# Nanobody variants against ribosomal protein uS19

The target is small ribosomal subunit protein uS19: MPRSVKKGPIVASHLLAKIEKQKNLKNKKVIQTWSRSSTITPIFVGHKIAVYNGREHIPVYITENMVGHKLGEFSPTRTYRGHNKKDKKMQKK

Starting nanobody, numbered sequentially along the chain: QVQLVESGGGLVQAGGSLRLSCAASESISSFELLGWFRQAPGPEREFVATIDGEEDFTYYRNSVKGRFTISRDNAKNTVYLQMNNMKPEDTAVYYCAASRRVYSAHERFFDYWGQGTQVTVSS

The two are predicted to dock like this:
Amino acid sequence: MPRSVKKGPIVASHLLAKIEKQKNLKNKKVIQTWSRSSTITPIFVGHKIAVYNGREHIPVYITENMVGHKLGEFSPTRTYRGHNKKDKKMQKK
Amino acid sequence: QVQLVESGGGLVQAGGSLRLSCAASESISSFELLGWFRQAPGPEREFVATIDGEEDFTYYRNSVKGRFTISRDNAKNTVYLQMNNMKPEDTAVYYCAASRRVYSAHERFFDYWGQGTQVTVSS
């Protein structure tokens, strides 16, 4: 599906259901998901979500500055030898 | 200047144990996430275990769950990886890493890295 103009956040229903189930808990469990295309909304904040990247689930703790981004942005599908200490794009607005 | 220094690597027999240490030059609580990564011969570096800097939330790659334990001692600015029941496939250079900007275990978001310590598991 080509990228369409966003009419509202796209969130996989099973992911939303898992978040709703635990949103009132103090000790939230890690939610595993394959939904890289789900948009992070304010109800995600404070949850720990392990996002599949084609090889493994990568744990991501959701913060306010992530709202509006897609989960897959924090679990990139490509991994390469050698770290990149100049890779700061995700912390910037 | 943040420095991370690993120690505790070496040669171990299959089924054996090693404990890695990572001494940080700054307070552990100043980081969003700390963790261990490893790189076997080949192009890929993979996360092994992560721990947040202030709370004891931990996460492990599936292949090490139940065998490896990550922990920290904030008074000593040190992160540990206890590796039990080691297997030949655990052979790798192990890196300590830290992030201040994102709570993601993906290596792309870690800005601070140690030099690495070799761990070799003989069969």

All structures and effects on binding described here are computed, not measured.

## R101Y/S104R

The CDR3 swaps R101Y/S104R lower predicted affinity relative to the starting nanobody, which remains the baseline. They move a positive charge along the loop and add an aromatic ring. Neither nanobody is placed reliably on the target, so contacts cannot explain the difference.

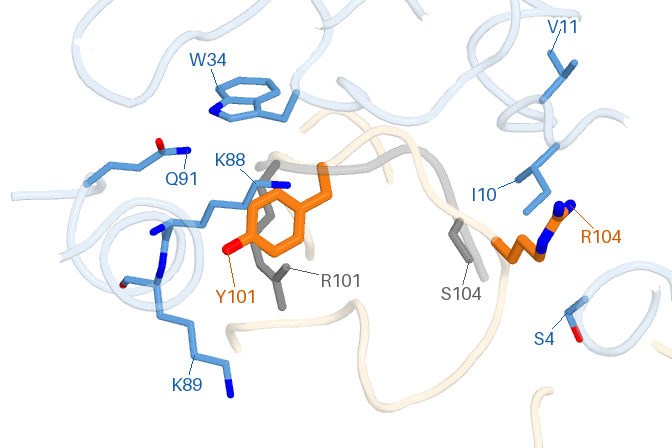
R101Y/S104R superposed near target I10, W34 and K88, with old side chains gray, new ones orange and target residues blue. In every panel, a dashed line is a polar contact in that particular model; the discussion ignores those that don't recur across predictions.

## V102D/A105L/R108Y

With V102D/A105L/R108Y, the nanobody is less likely to bind, by the model. CDR3 becomes more negative and gains a leucine and a tyrosine, but its position on the target stays uncertain.

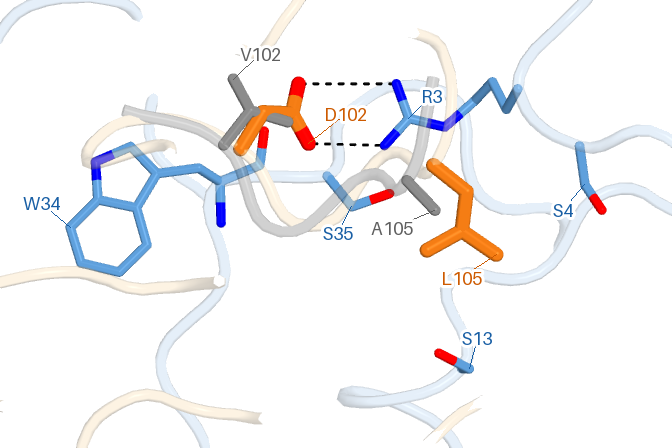
V102D and A105L superposed near target R3, W34 and S35.

## F57L/R101K/R108G

F57L/R101K/R108G is predicted to bind worse than the baseline. It removes a CDR2 ring and replaces both CDR3 arginines, without yielding a dependable binding mode.

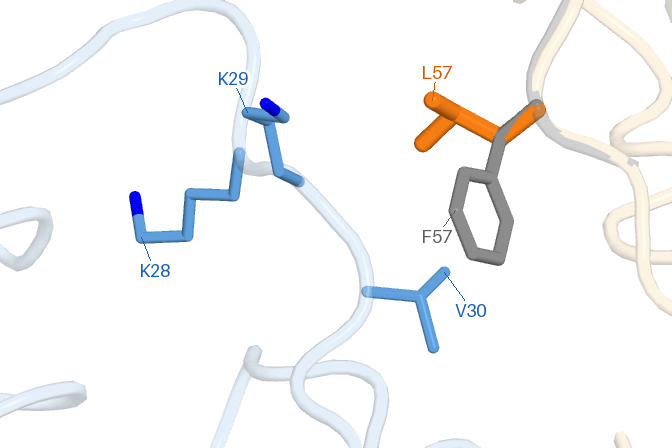
F57L superposed near target K28, K29 and V30.

## R101E/H106I

R101E/H106I is expected to reduce affinity. One CDR3 swap reverses a charge and the other makes a polar position hydrophobic, and the interface remains undefined.

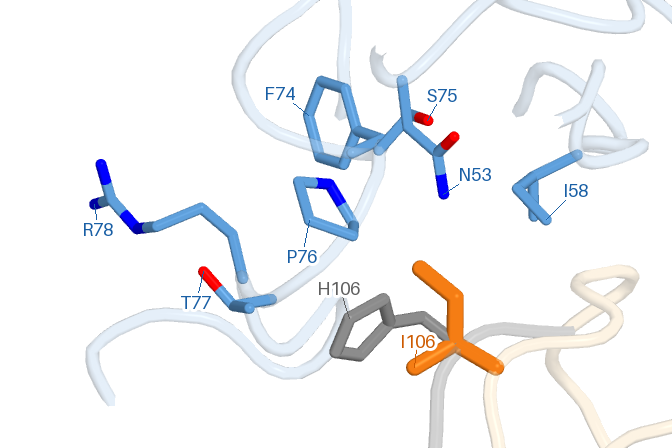
H106I near target I58, F74 and P76.

## R101S/S104G/R108N

Predicted affinity is also lower for R101S/S104G/R108N. CDR3 loses two positive charges and gains a flexible glycine, with no trustworthy contacts to interpret.

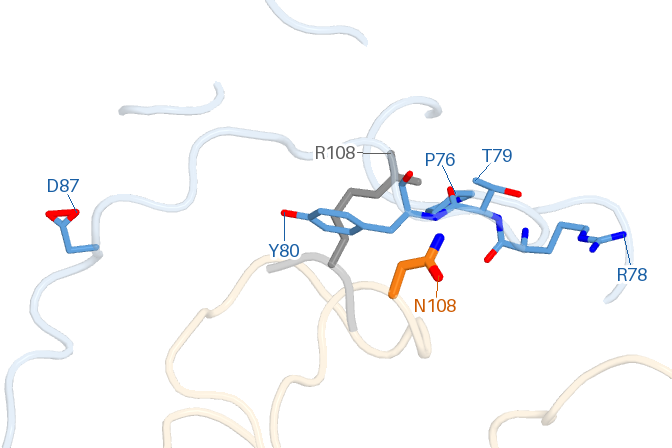
R108N near target P76, R78 and T79.

## F57L/Y59K

The CDR2 pair F57L/Y59K is predicted to be damaging. Two aromatic side chains give way to leucine and lysine, and the model still cannot settle on an orientation.

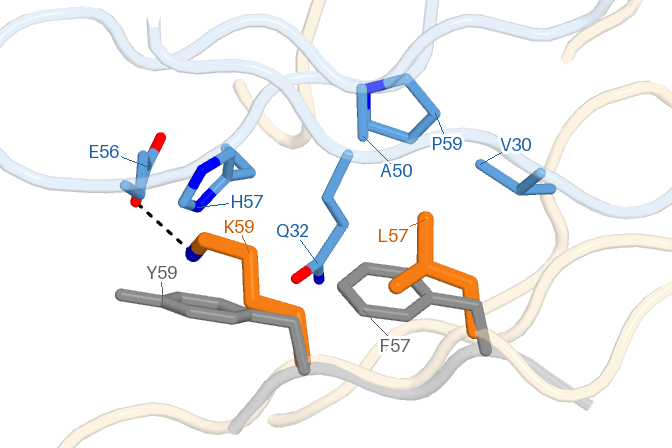
F57L/Y59K superposed near target V30, Q32 and P59.

## R101I/Y103M/S104G

R101I/Y103M/S104G is predicted to bind worse, so the starting sequence stays the baseline. CDR3 becomes less polar, but the complex is too uncertain to suggest a cause.

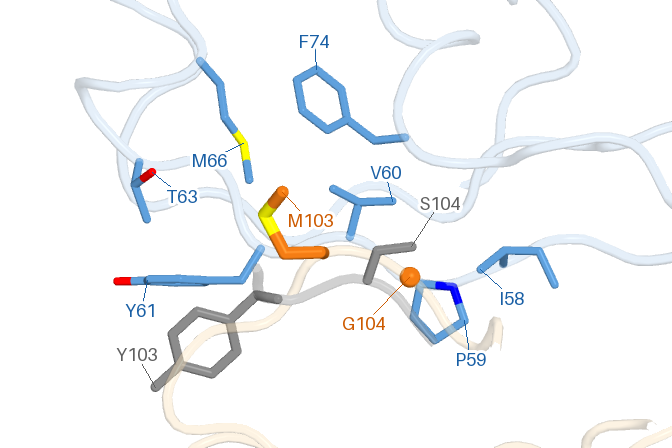
Y103M and S104G near target V60, Y61 and F74.

## S29L/E32D/D52L

S29L/E32D/D52L has much higher predicted affinity and becomes the baseline. A defined interface now appears, in which the new CDR2 residue L52 rests against target Y61. In CDR1, L29 and D32 make no consistent contact with the target.

Leucine suits an aromatic neighbor better than aspartate, whose charge is costly to bury. D52L is therefore the most plausible source of the gain, although the three swaps are not tested separately.

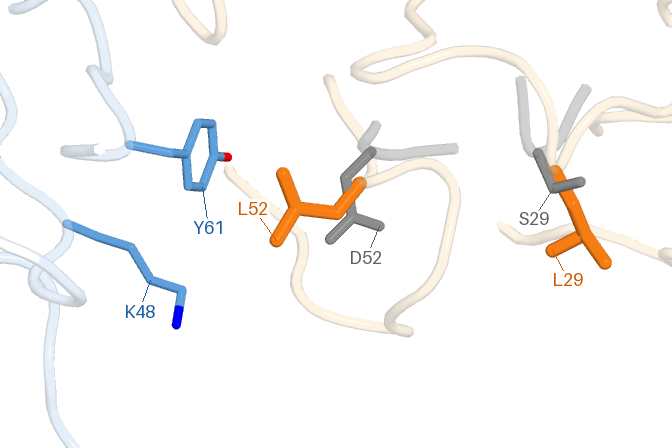
D52L and S29L, with target K48 and Y61.

## Y59A/Y103T/R108L

Y59A/Y103T/R108L is expected to reduce affinity sharply against the new baseline. Before the swaps, binder Y59 covers target V30, A50 and P59 and hydrogen-bonds to Q32. Binder Y103 lies against target Y61 and T63 and forms a backbone-to-backbone hydrogen bond with Y61, while binder R108 rests on target P76.

The variant has no reliable placement. Alanine and threonine offer far less surface than tyrosine, which probably matters, but the loss cannot be assigned to one position.

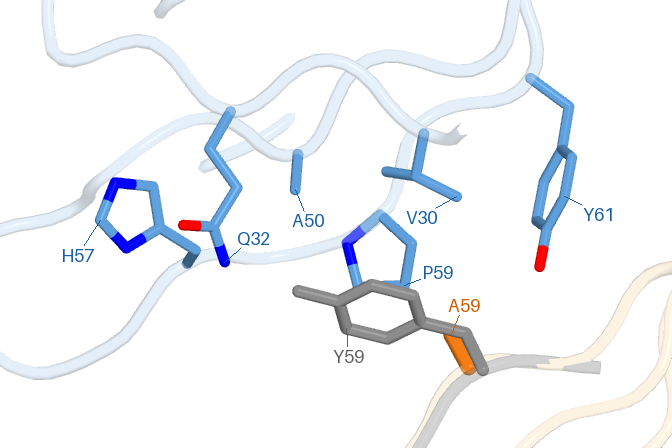
Y59A superposed on the baseline complex near target V30, Q32, A50 and P59.

## L33M/F57Y/F109V

L33M/F57Y/F109V makes the nanobody far less likely to bind, by the model. In the baseline, binder L33 touches target Y61, binder F57 sits against target V30, K48 and Y61, and binder F109 in CDR3 covers target F74 and P76.

No clear binding mode survives. Valine may be too short to replace the ring at 109, and the added hydroxyl at 57 may fit poorly in a largely nonpolar contact.

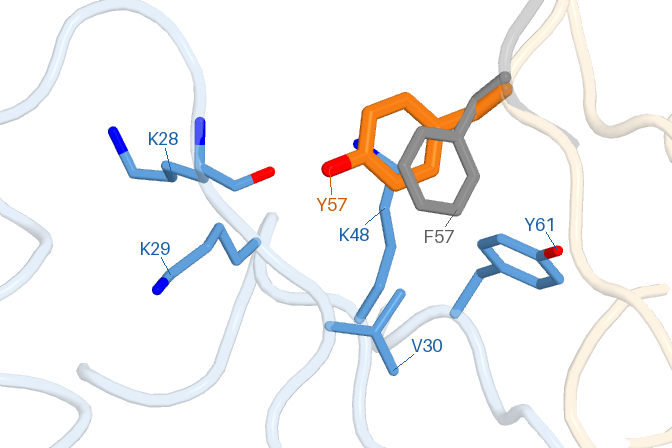
F57Y superposed on the baseline complex near target V30, K48 and Y61.

## Y59Q/S104Y

Y59Q/S104Y is predicted to bind much worse, and its position on the target becomes uncertain. Glutamine can form hydrogen bonds but lacks the flat ring that binder Y59 lays over target V30, A50 and P59. Binder S104 nestles against target F74 and hydrogen-bonds to its backbone, a close approach that may leave no room for tyrosine.

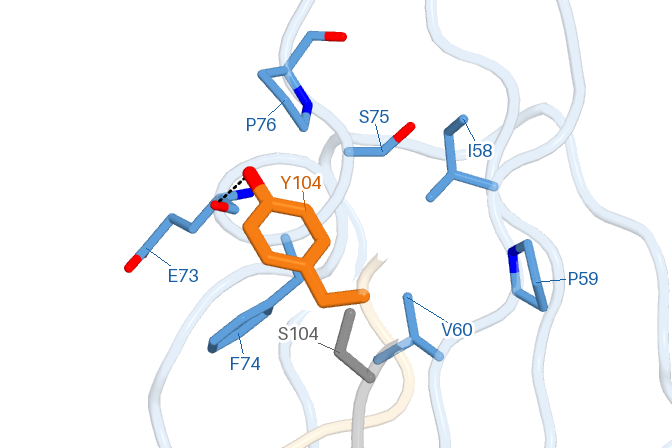
S104Y near target V60, F74 and P76.

## L33E/L52S/F109L

Predicted affinity falls steeply with L33E/L52S/F109L, and the defined interface is lost. Binder L33 and L52 both give target Y61 a hydrophobic neighbor, and the swaps make one charged and the other small and polar. Binder F109 also gives up its ring beside target F74 and P76. Loss of nonpolar packing at either site could account for the result.

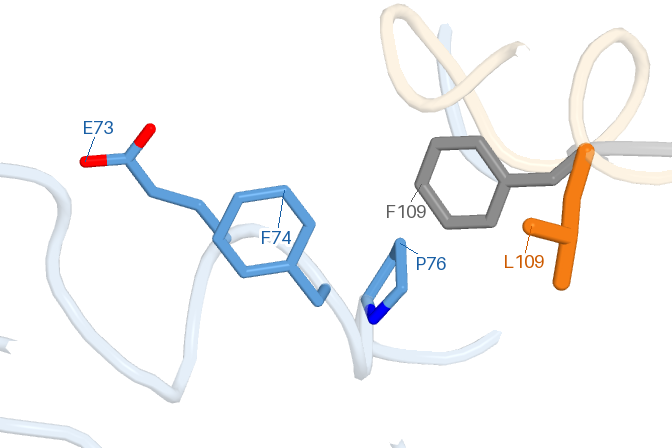
F109L superposed on the baseline complex near target F74 and P76.

## E54K/S99V

E54K/S99V is predicted to be strongly advantageous and is carried forward as the baseline. Neither position 54 in CDR2 nor position 99 in CDR3 holds a steady target contact, before or after.

Instead, the nanobody shifts on the target. Binder V102 moves from target F74 to Y61. Binder Y103 trades its packing against target Y61 for contact with M66 and a hydrogen bond to N65. Framework residue E44 loses its salt bridge to target R78. The swaps may act indirectly through loop shape, but the contacts do not show how.

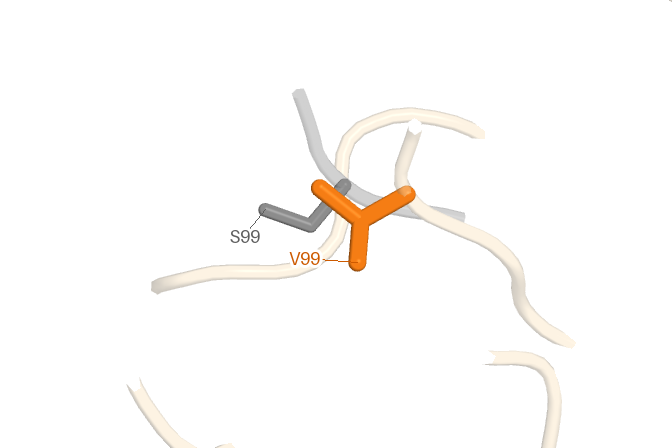
S99V, with no target residue near enough to be drawn.

## F57L/Y59F/E107N

F57L/Y59F/E107N is expected to reduce affinity greatly, and it leaves no dependable placement. Leucine shrinks the surface that binder F57 presents to target V30, K48 and Y61. Phenylalanine keeps the ring of binder Y59 but lacks the hydroxyl that can bond to target Q32. E107N alters a CDR3 residue lying against target T79. Each swap looks modest, and their individual costs are unknown.

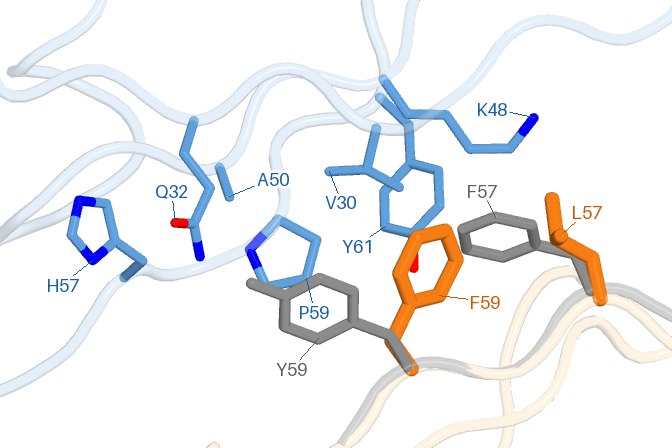
F57L and Y59F superposed on the baseline complex near target V30, Q32, K48 and Y61.

## L29S/L52I/V102P

L29S/L52I/V102P is predicted to be tolerated, with affinity about unchanged, and the baseline is kept. The nanobody shifts somewhat. Binder I52 retains the contact with target Y61 and also reaches K48, whereas binder P102 only grazes the Y61 ring that valine rested against.

Binder position 29 has no lasting target contact as either leucine or serine. The result suggests that L29 is dispensable and that position 52 accepts another branched hydrophobic residue, though opposing effects could cancel.

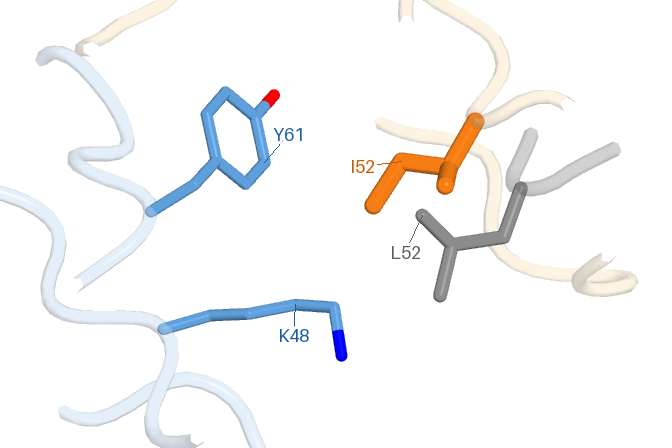
L52I beside target K48 and Y61.

## E55Q/V102A/F109L

With E55Q/V102A/F109L, predicted affinity is far lower and the binding mode is unresolved. Binder E55 in CDR2 forms a salt bridge with target K48, which neutral glutamine cannot reproduce. Alanine offers target Y61 less surface than binder V102 does, and leucine again replaces binder F109 at target F74 and P76.

Because a variant with reduced contact at 102 is tolerated, the lost charge and lost ring are the likelier causes.

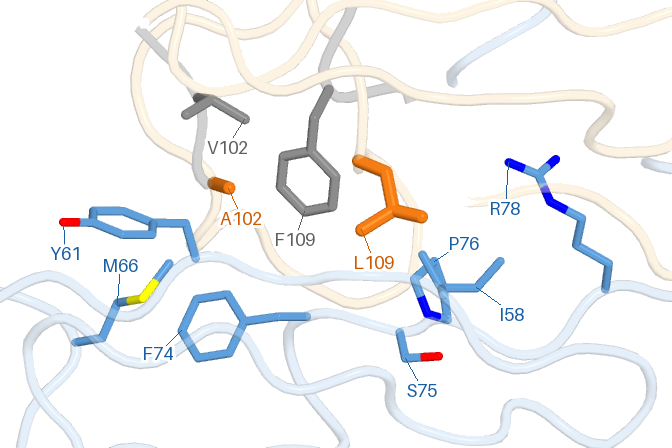
V102A and F109L near target Y61, F74 and P76.

## D32E/G53T/E107P

D32E/G53T/E107P is predicted to bind better and becomes the baseline. D32E restores the starting residue, and neither it nor G53T in CDR2 engages the target consistently. Binder P107 only brushes target T79, where glutamate made fuller contact, while framework E44 gains a hydrogen bond to T79.

Proline, and threonine in place of glycine, both restrict backbone motion and may help hold the loops in shape. That explanation is an inference, and no swap is isolated.

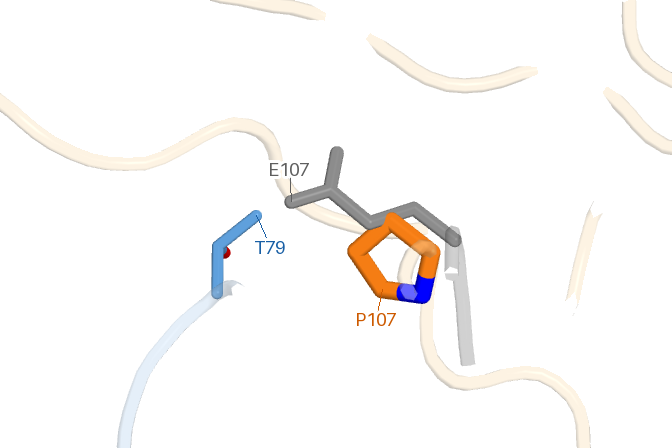
E107P beside target T79.

## L33V/Y59W/Y103L

L33V/Y59W/Y103L is expected to reduce affinity, although the interface stays defined. The shorter binder V33 loses the contact with target Y61. Binder L103 keeps the backbone hydrogen bond to target Y61 and the packing against M66 and F74, but cannot hydrogen-bond to N65 as tyrosine does. Framework F47 also loses contact with target P59.

Binder Y59 touches target V30 and P59 in this baseline. Tryptophan keeps both, adds target A50 and hydrogen-bonds to the backbone of H57. Any benefit from these additions appears to be outweighed, and the variant is not kept.

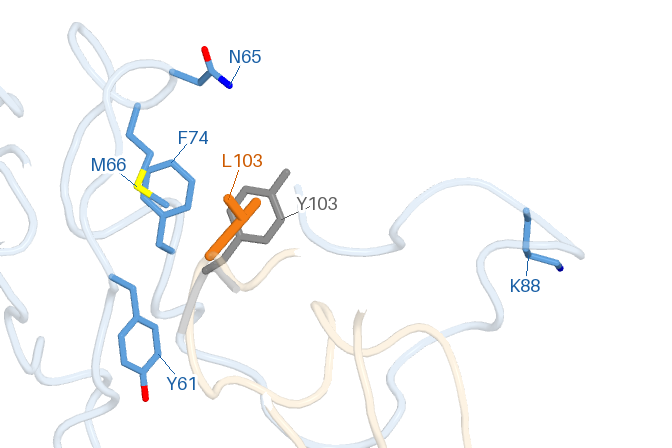
Y103L near target Y61, N65, M66 and F74.

## The resulting nanobody

The best design carries S29L/D52L/G53T/E54K/S99V/E107P. It is predicted to bind far better than the starting nanobody, and its interface is modelled with confidence.

Final sequence: QVQLVESGGGLVQAGGSLRLSCAASESILSFELLGWFRQAPGPEREFVATILTKEDFTYYRNSVKGRFTISRDNAKNTVYLQMNNMKPEDTAVYYCAAVRRVYSAHPRFFDYWGQGTQVTVSS

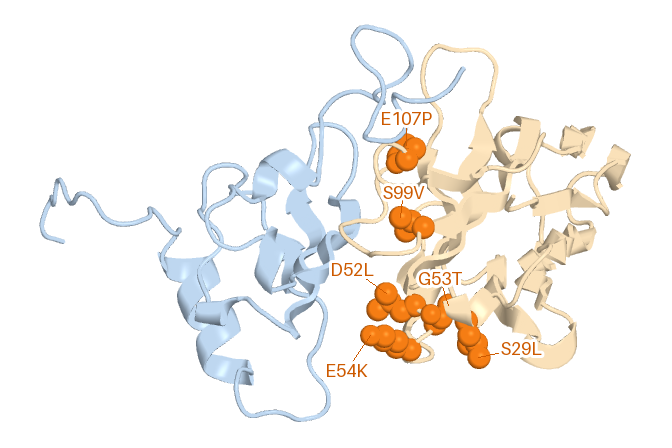
The final complex, with the target pale blue, the nanobody pale orange and side chains that differ from the start as orange spheres.

## What the predictions favor against uS19

The predictions favor a hydrophobic surround for target Y61, supplied by binder L33, L52, F57 and V102, with a hydrogen bond from binder T50. Leucine or isoleucine suits position 52. Aromatic residues are favored at binder 57 and 59, over the target strand residues K48, P59 and Y61 and the adjacent V30.

CDR3 pairs with that strand through backbone hydrogen bonds, from binder Y103 to target Y61 and from binder A105 to target P59. Tyrosine at 103 also reaches target N65, M66 and F74. Around target F74 and P76, the model favors a small polar serine at binder 104 and phenylalanine at 109, supported by binder H106 and R108.

Complementary charges complete the interface. Binder E55 pairs with target K48, binder E44 with target R55, and binder R61 with target E56. Binder R45 lies near the like-charged target R81, an untested possible liability.

The changes to avoid, by these predictions, are polar or charged residues at binder 33 and 52, loss of the rings at 57, 59, 103 or 109, bulk at 104, and loss of the charge at 55. Positions with little or no target contact, such as 53, 54, 99 and 107, are worth varying, since predicted gains accompany swaps there. Every variant combines several swaps, so these preferences for single positions remain inferences.